The target was a DUF86 domain-containing protein from Coriobacteriia. Its binding site was mostly helical, with a patch of alanines and leucines, a short stretch of loop and many charged side chains, most of them acidic.

Target sequence: MNAKRDDLSRLQEIHDIILQTKRQLRALEFTRSRFCDPDNDEDDLIAEGIMNRVLRVTEEVGRLSDEVSQRYGFEKHAVLGVRNRLAHAYGDVDREIIWAVIEHDFDELLASCALYCEDNGLDLE

The binder was a 115-residue nanobody (VHH) with this starting sequence: QLQLVESGGGLVQAGGSMRLSCAASRNADLSYMGWHRQAPGKQRELVAKIGYLEPYYADSVKGRFTISRDNTKNTVYLQMNSLKVEDTAVYYCAAALPDSLTFYWGQGTQVTVSS

The two are predicted to dock like this:
Amino acid sequence: MNAKRDDLSRLQEIHDIILQTKRQLRALEFTRSRFCDPDNDEDDLIAEGIMNRVLRVTEEVGRLSDEVSQRYGFEKHAVLGVRNRLAHAYGDVDREIIWAVIEHDFDELLASCALYCEDNGLDLE
Amino acid sequence: QLQLVESGGGLVQAGGSMRLSCAASRNADLSYMGWHRQAPGKQRELVAKIGYLEPYYADSVKGRFTISRDNTKNTVYLQMNSLKVEDTAVYYCAAALPDSLTFYWGQGTQVTVSS
Repeated sequence: MNAKRDDLSRLQEIHDIILQTKRQLRALEFTRSRFCDPDNDEDDLIAEGIMNRVLRVTEEVGRLSDEVSQRYGFEKHAVLGVRNRLAHAYGDVDREIIWAVIEHDFDELLASCALYCEDNGLDLE
Repeated sequence: QLQLVESGGGLVQAGGSMRLSCAASRNADLSYMGWHRQAPGKQRELVAKIGYLEPYYADSVKGRFTISRDNTKNTVYLQMNSLKVEDTAVYYCAAALPDSLTFYWGQGTQVTVSS
């Protein structure tokens, strides 16, 4: 019966993956075009690694308790849709949709994590 | 420094409607704008939020409240229909910048729904 402890661990993982991914994309100067339409094996492999980061984030969001999700606005329904596309459409996933998660949803998820921390007097590093 | 100013609160009868507005003090790319509320003796709760994608609503307000934003005015709106006495609270606007772990909060506006 550790739903609150499990939620904190999941929020920490969400936060860490997002920040790490943002740092790595900046360091590599990895653009939308390199992700969506790679023209060499290295970019194609990096793009698959990035898709795995998005999968891990969506899995952790999906495992948050309903209480935390509703209170802090984690959109499980939309996140589950993205996760299912990644899990089922192997190799046929629309990379434009995945890139939109990185560009937009990641910042909304960070804001929701920050709200949780503010309400609970916590700090995620 | 980002400042948020709410307006539009007041007294309304149950079943009525009210529209709240929140203007940000400068033109900024806001990854989060939202409305939270706090009734006396209760914890603050998320009512609705909007970022770059589809709006999110708390279950208690779905179908009754609509959030929208006007990026040219850095303003977010909350249209509240079919108001209930339990919607009585101080409503706070909140916003976040991209890559920020800091929330900016407005002063709050009182909404009172009378039976």

Residues are numbered sequentially along each chain, without an antibody scheme. All structures and effects on binding were computed, and none was measured experimentally.

In the starting model, binder Tyr32, His36, Phe103 and Trp105 covered the nonpolar patch formed by target Ala111, Ala114 and Leu115. Binder Arg44, Lys49 and Asp99 formed salt bridges with target Asp119, Glu108 and Lys22, respectively. Each step was made on the current lead, the best design up to that point, and compared with it.

In step 1, incorporating Phe103→Leu in CDR3 was predicted to boost affinity. The phenylalanine had rested on target Ala111, Ala114 and Leu115, whereas the leucine lay against Ala114, Leu115 and Glu118. Binder Tyr32 gained contact with target Leu115, and binder Leu101 with target Leu110 and Ala114, although binder Gln43 lost its hydrogen bond to target Arg71. The smaller side chain may have let its neighbours settle onto the helix. The change was carried forward.

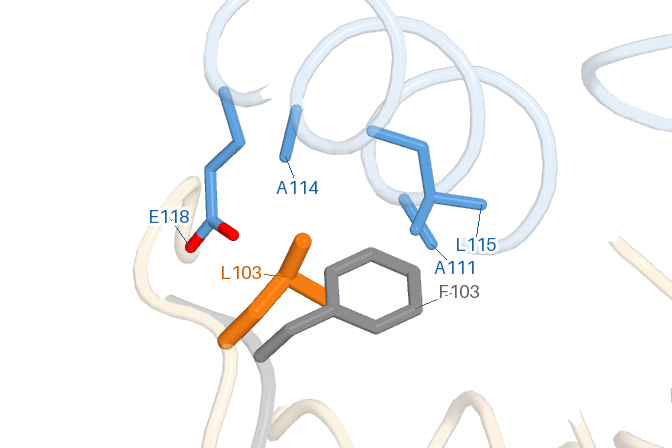
Phe103→Leu, with the old side chain in gray, the new one in orange, and target Ala111, Ala114, Leu115 and Glu118 in blue. Only one of the repeated predictions is pictured each time, with dashes for its possible hydrogen bonds; the text counts only contacts that most of the models share.

Step 2 modified CDR3 through Asp99→Arg + Leu101→Lys, and predicted affinity fell. Asp99 had formed salt bridges with target Lys22 and Arg26; arginine lost both and placed a positive charge near Arg26. Leu101 had packed against target His15, Leu110, Ala114 and Leu124, while lysine only grazed the surface. Charge repulsion and lost packing were both plausible causes and could not be separated. The pair was discarded.

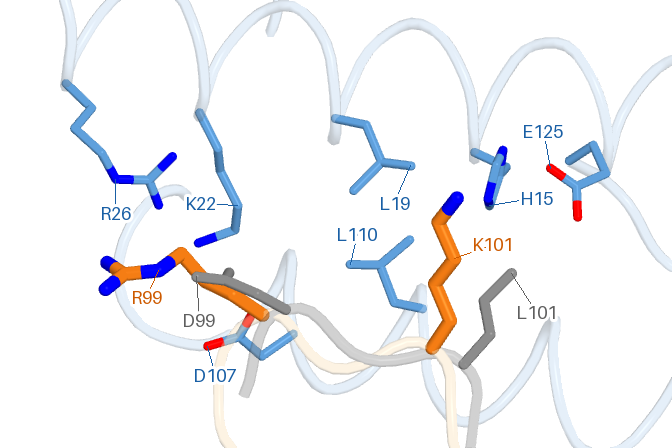
Asp99→Arg + Leu101→Lys, with target His15, Leu19, Lys22, Arg26, Asp107, Leu110 and Glu125.

In step 3, the computed effect of Ala28→Val on binding was negligible. Neither side chain at this CDR1 position made lasting contact with the target. Elsewhere, binder Lys49 gained a hydrogen bond to target Ser112, and binder Trp105 lost its packing against target Glu118. Alanine was retained.

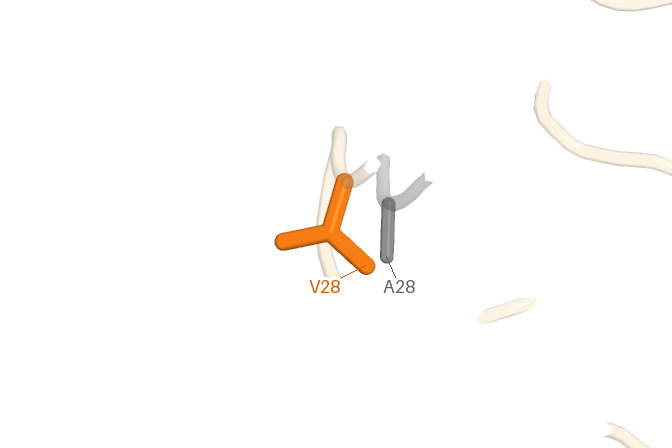
Ala28→Val, with no target residue near enough to be drawn.

For the Leu101→Thr variant of step 4, predicted affinity stayed about level with the current lead. Of the leucine's contacts with target His15, Leu110, Ala114 and Leu124, the shorter threonine kept only Leu110. This suggested that the longer reach of leucine added little. The change was not adopted at this step.

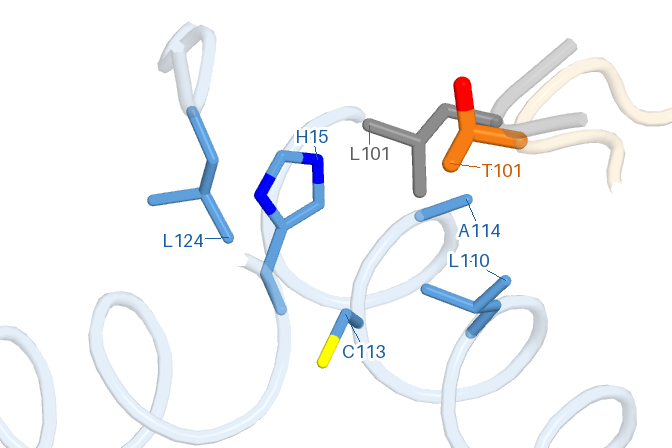
Leu101→Thr, with target His15, Leu110, Cys113, Ala114 and Leu124.

In the Tyr56→Ser variant of step 5, modelled recognition of the target improved. This CDR2 tyrosine had lain across target loop residues Gly73 and Glu75 and hydrogen-bonded to the backbone of Gln70. Serine bonded to Glu75 instead, and its short hydroxyl side chain probably suited the acidic loop better than a bulky ring. Binder Gln43 regained its bond to target Arg71, while binder Leu46 lost contact with target Tyr72. Ser56 joined Leu103 in the current lead.

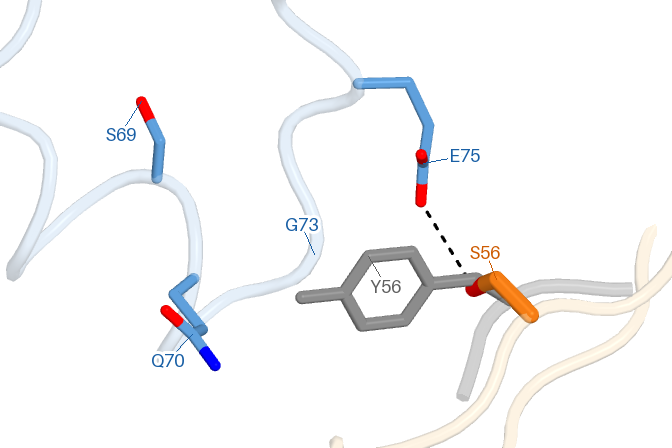
Tyr56→Ser, with target Ser69, Gln70, Gly73 and Glu75.

In step 6, incorporating Ser56→Ile was predicted to reduce affinity sharply. Isoleucine lost the hydrogen bond to target Glu75 and only brushed Gly73 and Lys76. A branched hydrocarbon apparently offered this polar surface little in place of the hydroxyl, and a new bond from binder Lys49 to target Ser112 did not compensate. Serine stayed.

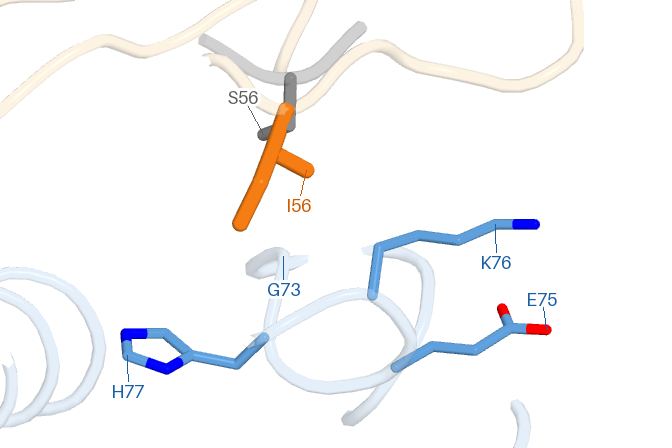
Ser56→Ile, with target Gly73, Glu75, Lys76 and His77.

Step 7 modified CDR2 through Gly51→Pro, and computed affinity fell. The glycine backbone had hydrogen-bonded to target Glu108, whereas proline, which has no amide hydrogen to donate, merely packed against it. Binder Leu53 also lost contact with target His104 and Asp105, perhaps because the rigid ring reshaped the loop. Glycine was kept.

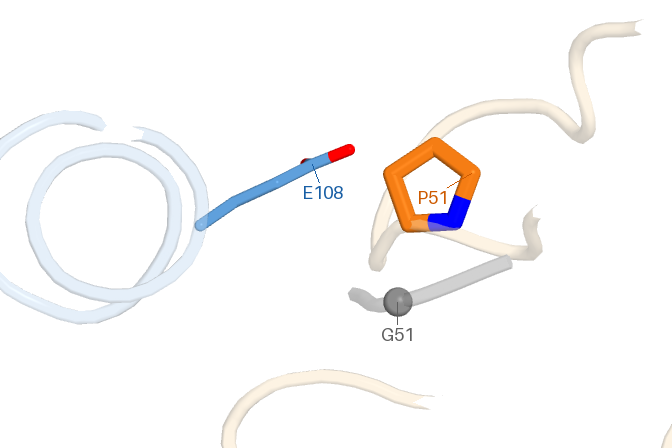
Gly51→Pro beside target Glu108, with the old binder superimposed on the new pose.

In step 8, the predicted effect of Ala96→Gln on binding was a large decrease. This CDR3 alanine had made only light contact with target Ala111. The variant could not be placed reliably on the target, so no contacts were available to explain the loss. It was discarded.

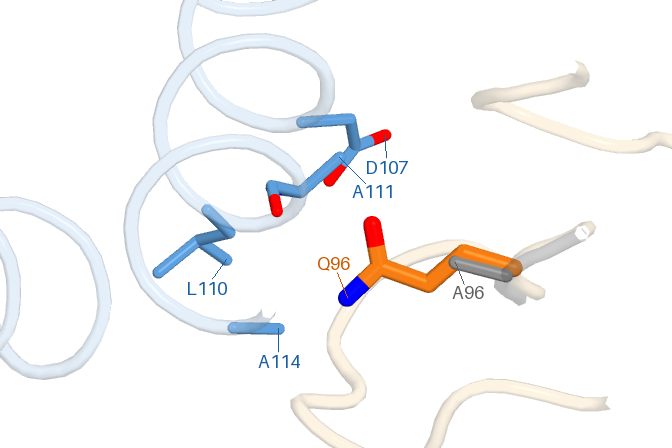
Ala96→Gln, with target Asp107, Leu110, Ala111 and Ala114.

For the Leu103→Met variant of step 9, expected affinity stayed roughly level. Methionine kept the contact with target Leu115 and exchanged Ala114 and Glu118 for Ala111. The patch seemed to accept either nonaromatic hydrophobic side chain, and leucine remained.

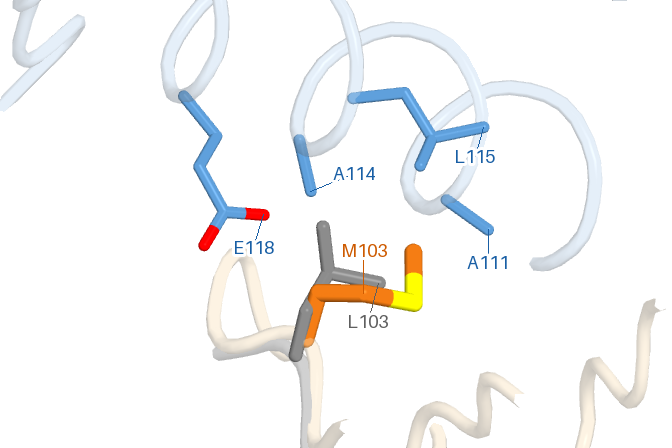
Leu103→Met, with target Ala111, Ala114, Leu115 and Glu118.

In the Leu101→His variant of step 10, predicted recognition was poorer than in the current lead. There, leucine touched target His15, Leu110, Cys113, Ala114 and Glu125. Histidine hydrogen-bonded to His15 and still touched Glu125, but left the other residues. The new bond apparently did not make up for the lost nonpolar packing, and the change was dropped.

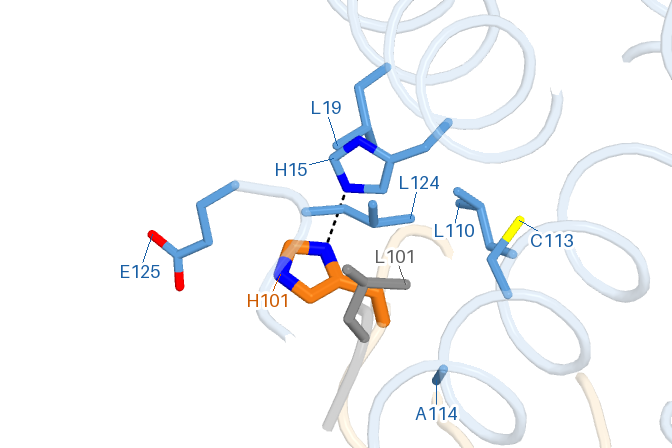
Leu101→His, with target His15, Leu19, Leu110, Cys113, Ala114, Leu124 and Glu125.

In step 11, incorporating Leu101→Thr, now alongside Ser56, was predicted to leave affinity essentially unaltered. Threonine again shed most of the leucine's packing but held on to target Leu110, and it hydrogen-bonded to Glu125. Because histidine had lost Leu110 and fared worse, that contact may have been the important one. The current lead was unchanged.

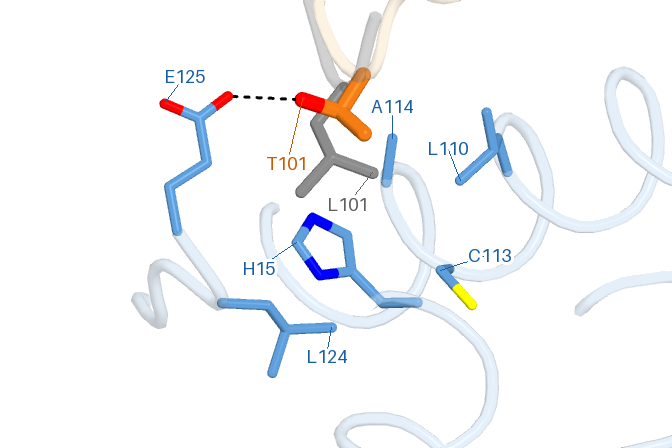
Leu101→Thr, with target His15, Leu110, Cys113, Ala114, Leu124 and Glu125.

Step 12 modified CDR2 through Tyr52→Val + Ser56→Asn, and modelled affinity fell. Valine preserved the tyrosine's contact with target His104 and made a backbone hydrogen bond to Glu108. Asparagine lost the serine's bond to target Glu75 and only skimmed Gly73 and Glu75. That loss echoed step 6, although either change could have been responsible. Neither was kept.

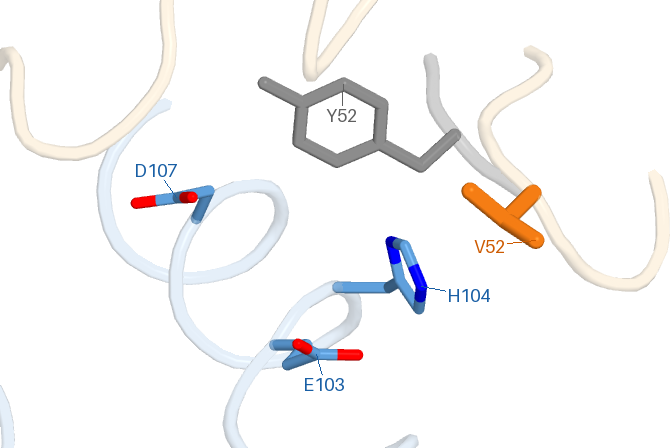
Tyr52→Val, with target Glu103, His104 and Asp107.

In step 13, the computed effect of Tyr32→Trp on binding was a decrease. In the current lead this CDR1 tyrosine rested on target Ala111, and tryptophan reached Glu108 and Leu115 as well. The contacts did not explain the decline, but a broader footprint was evidently no guarantee of improvement. Tyrosine was retained.

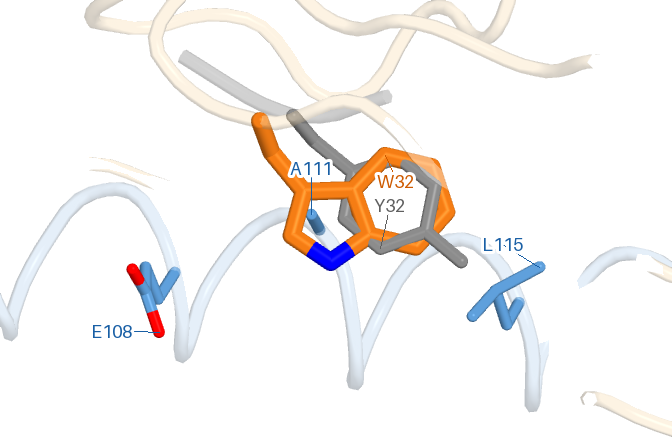
Tyr32→Trp, with target Glu108, Ala111 and Leu115.

For the Ala96→Val + Leu101→Gly variant of step 14, predicted affinity fell steeply. Valine pressed more closely on target Ala111 than alanine had, while glycine reduced the leucine's packing to faint contact with Leu110 and Ala114. Binder Asp99 lost its packing against target Lys22 and its backbone bond to Asp107, and binder Leu53 left target Asp105. CDR3 may have shifted through added bulk, added flexibility or both. The pair was rejected.

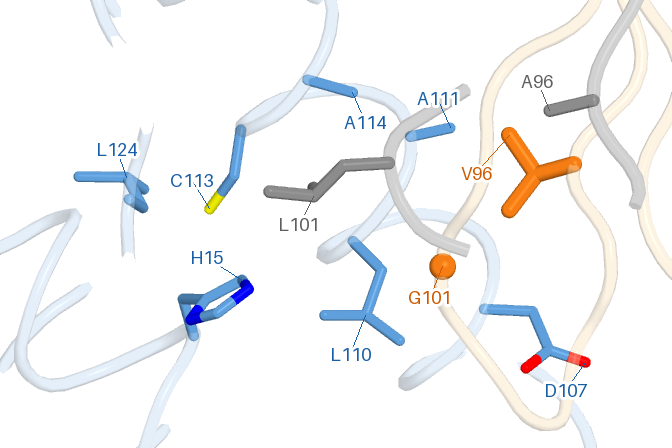
Ala96→Val + Leu101→Gly, with target His15, Asp107, Leu110, Ala111, Cys113, Ala114 and Leu124.

In the Leu53→Arg + Leu101→Thr variant of step 15, computed recognition improved over the current lead. Leu53, in CDR2, had lain against target His104, Asp105 and Glu108, an acidic setting for a hydrocarbon. Arginine still packed against His104 and Asp105, and added a salt bridge to Asp105 and a hydrogen bond to the backbone of target Ala100. Threonine kept only the contact with target Leu110. Since Leu101→Thr alone had been neutral on the same lead in step 11, the gain most likely came from the arginine. Both changes were carried forward.

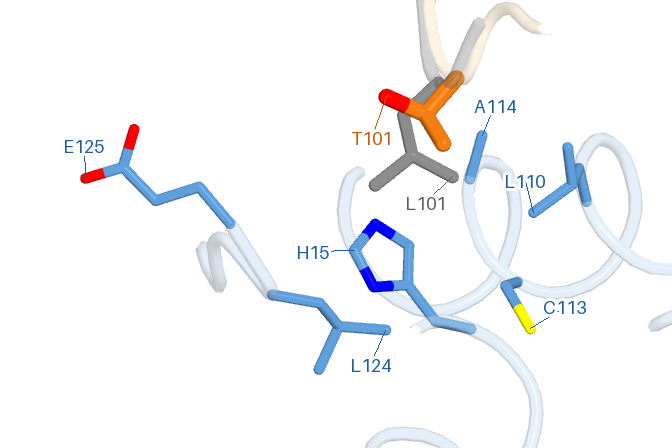
The Leu101→Thr change of the pair, with target His15, Leu110, Cys113, Ala114, Leu124 and Glu125.

In step 16, incorporating Ala96→Tyr was not expected to alter affinity appreciably. Where alanine had only grazed target Ala111, tyrosine covered Leu110, Ala111 and Ala114. Gains elsewhere included contact between binder Pro98 and target Asp107, but binder Asp99 lost its salt bridge to target Lys22, and binder Arg53 left target His104. These effects may have cancelled. The tolerance of tyrosine also argued against size alone as the cause of the earlier losses involving this position. Alanine stayed.

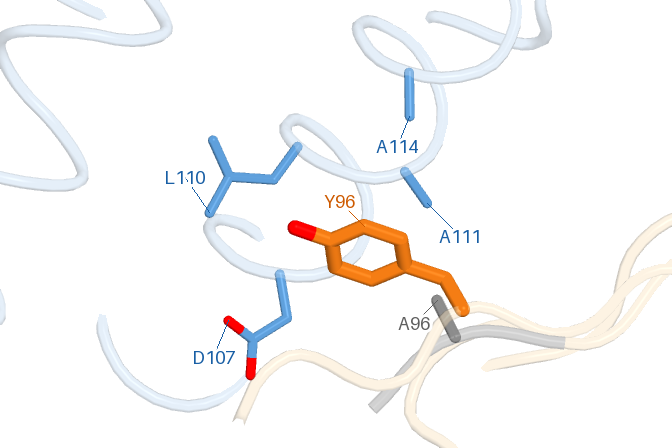
Ala96→Tyr, with target Asp107, Leu110, Ala111 and Ala114.

Step 17 modified CDR2 through Glu54→Ser, and predicted affinity held about steady. Neither residue engaged the target consistently, which may be why removing a negative charge brought no benefit against this acidic site. Binder Lys49 lost its packing against target Glu75, and the change was not kept.

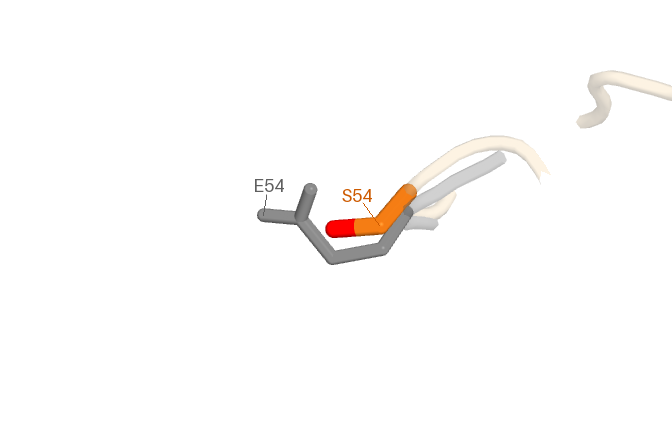
Glu54→Ser, with no target residue near enough to be drawn.

For the Ser31→Thr variant of step 18, modelled affinity stayed about level. Both side chains at this CDR1 position rested on target Asp107, so the extra methyl group seemed to add little. Binder Tyr52 gained a backbone bond to target Glu108 and binder Leu103 reached target Ala111, while binder Arg53 lost contact with target His104. Serine was retained.

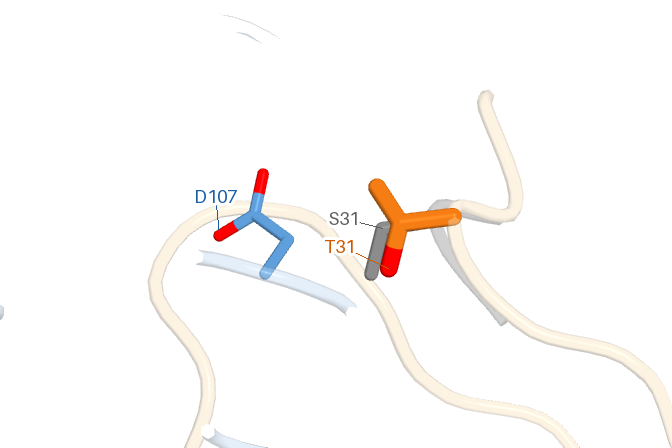
Ser31→Thr, with target Asp107.

The best design overall was that of step 15, carrying Leu53→Arg + Tyr56→Ser + Leu101→Thr + Phe103→Leu. It was predicted to bind far better than the starting nanobody, and its interface was modelled with moderate confidence.

Final sequence: QLQLVESGGGLVQAGGSMRLSCAASRNADLSYMGWHRQAPGKQRELVAKIGYREPSYADSVKGRFTISRDNTKNTVYLQMNSLKVEDTAVYYCAAALPDSTTLYWGQGTQVTVSS

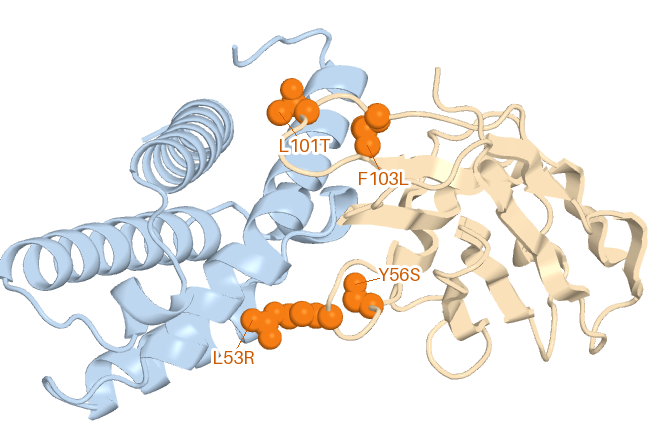
The whole final complex, with the target in pale blue, the binder in pale orange and the side chains that differ from the start as orange spheres.

Taken together, the predictions favored a binder that covered the target's nonpolar helical patch and met the surrounding charges with complementary groups. Binder Tyr32, His36, Leu103 and Trp105 covered target Ala111, Ala114 and Leu115. Leucine or methionine was preferred to phenylalanine at binder position 103, and leucine or threonine served at position 101, both reaching target Leu110. In CDR2, the models favored arginine at 53 opposite target Asp105, serine at 56 bonded to target Glu75, and glycine over proline at 51. Binder Asp99 paired with target Lys22 and Arg26, binder Lys49 with target Glu75 and Glu108, and binder Arg44 with target Glu118, although none of these positions was tested on its own.

The predictions disfavored isoleucine at binder position 56 and glutamine at 96 most strongly among single changes, the latter without a reliable structure. They also disfavored proline at 51, tryptophan at 32 and histidine at 101. Positive charges at 99 and 101, valine at 52 with asparagine at 56, and especially valine at 96 with glycine at 101 were unfavorable as pairs, while the changes tried at 28, 31 and 54 made little difference. Against this target, the models rewarded side chains matched to the local chemistry more than a larger area of contact.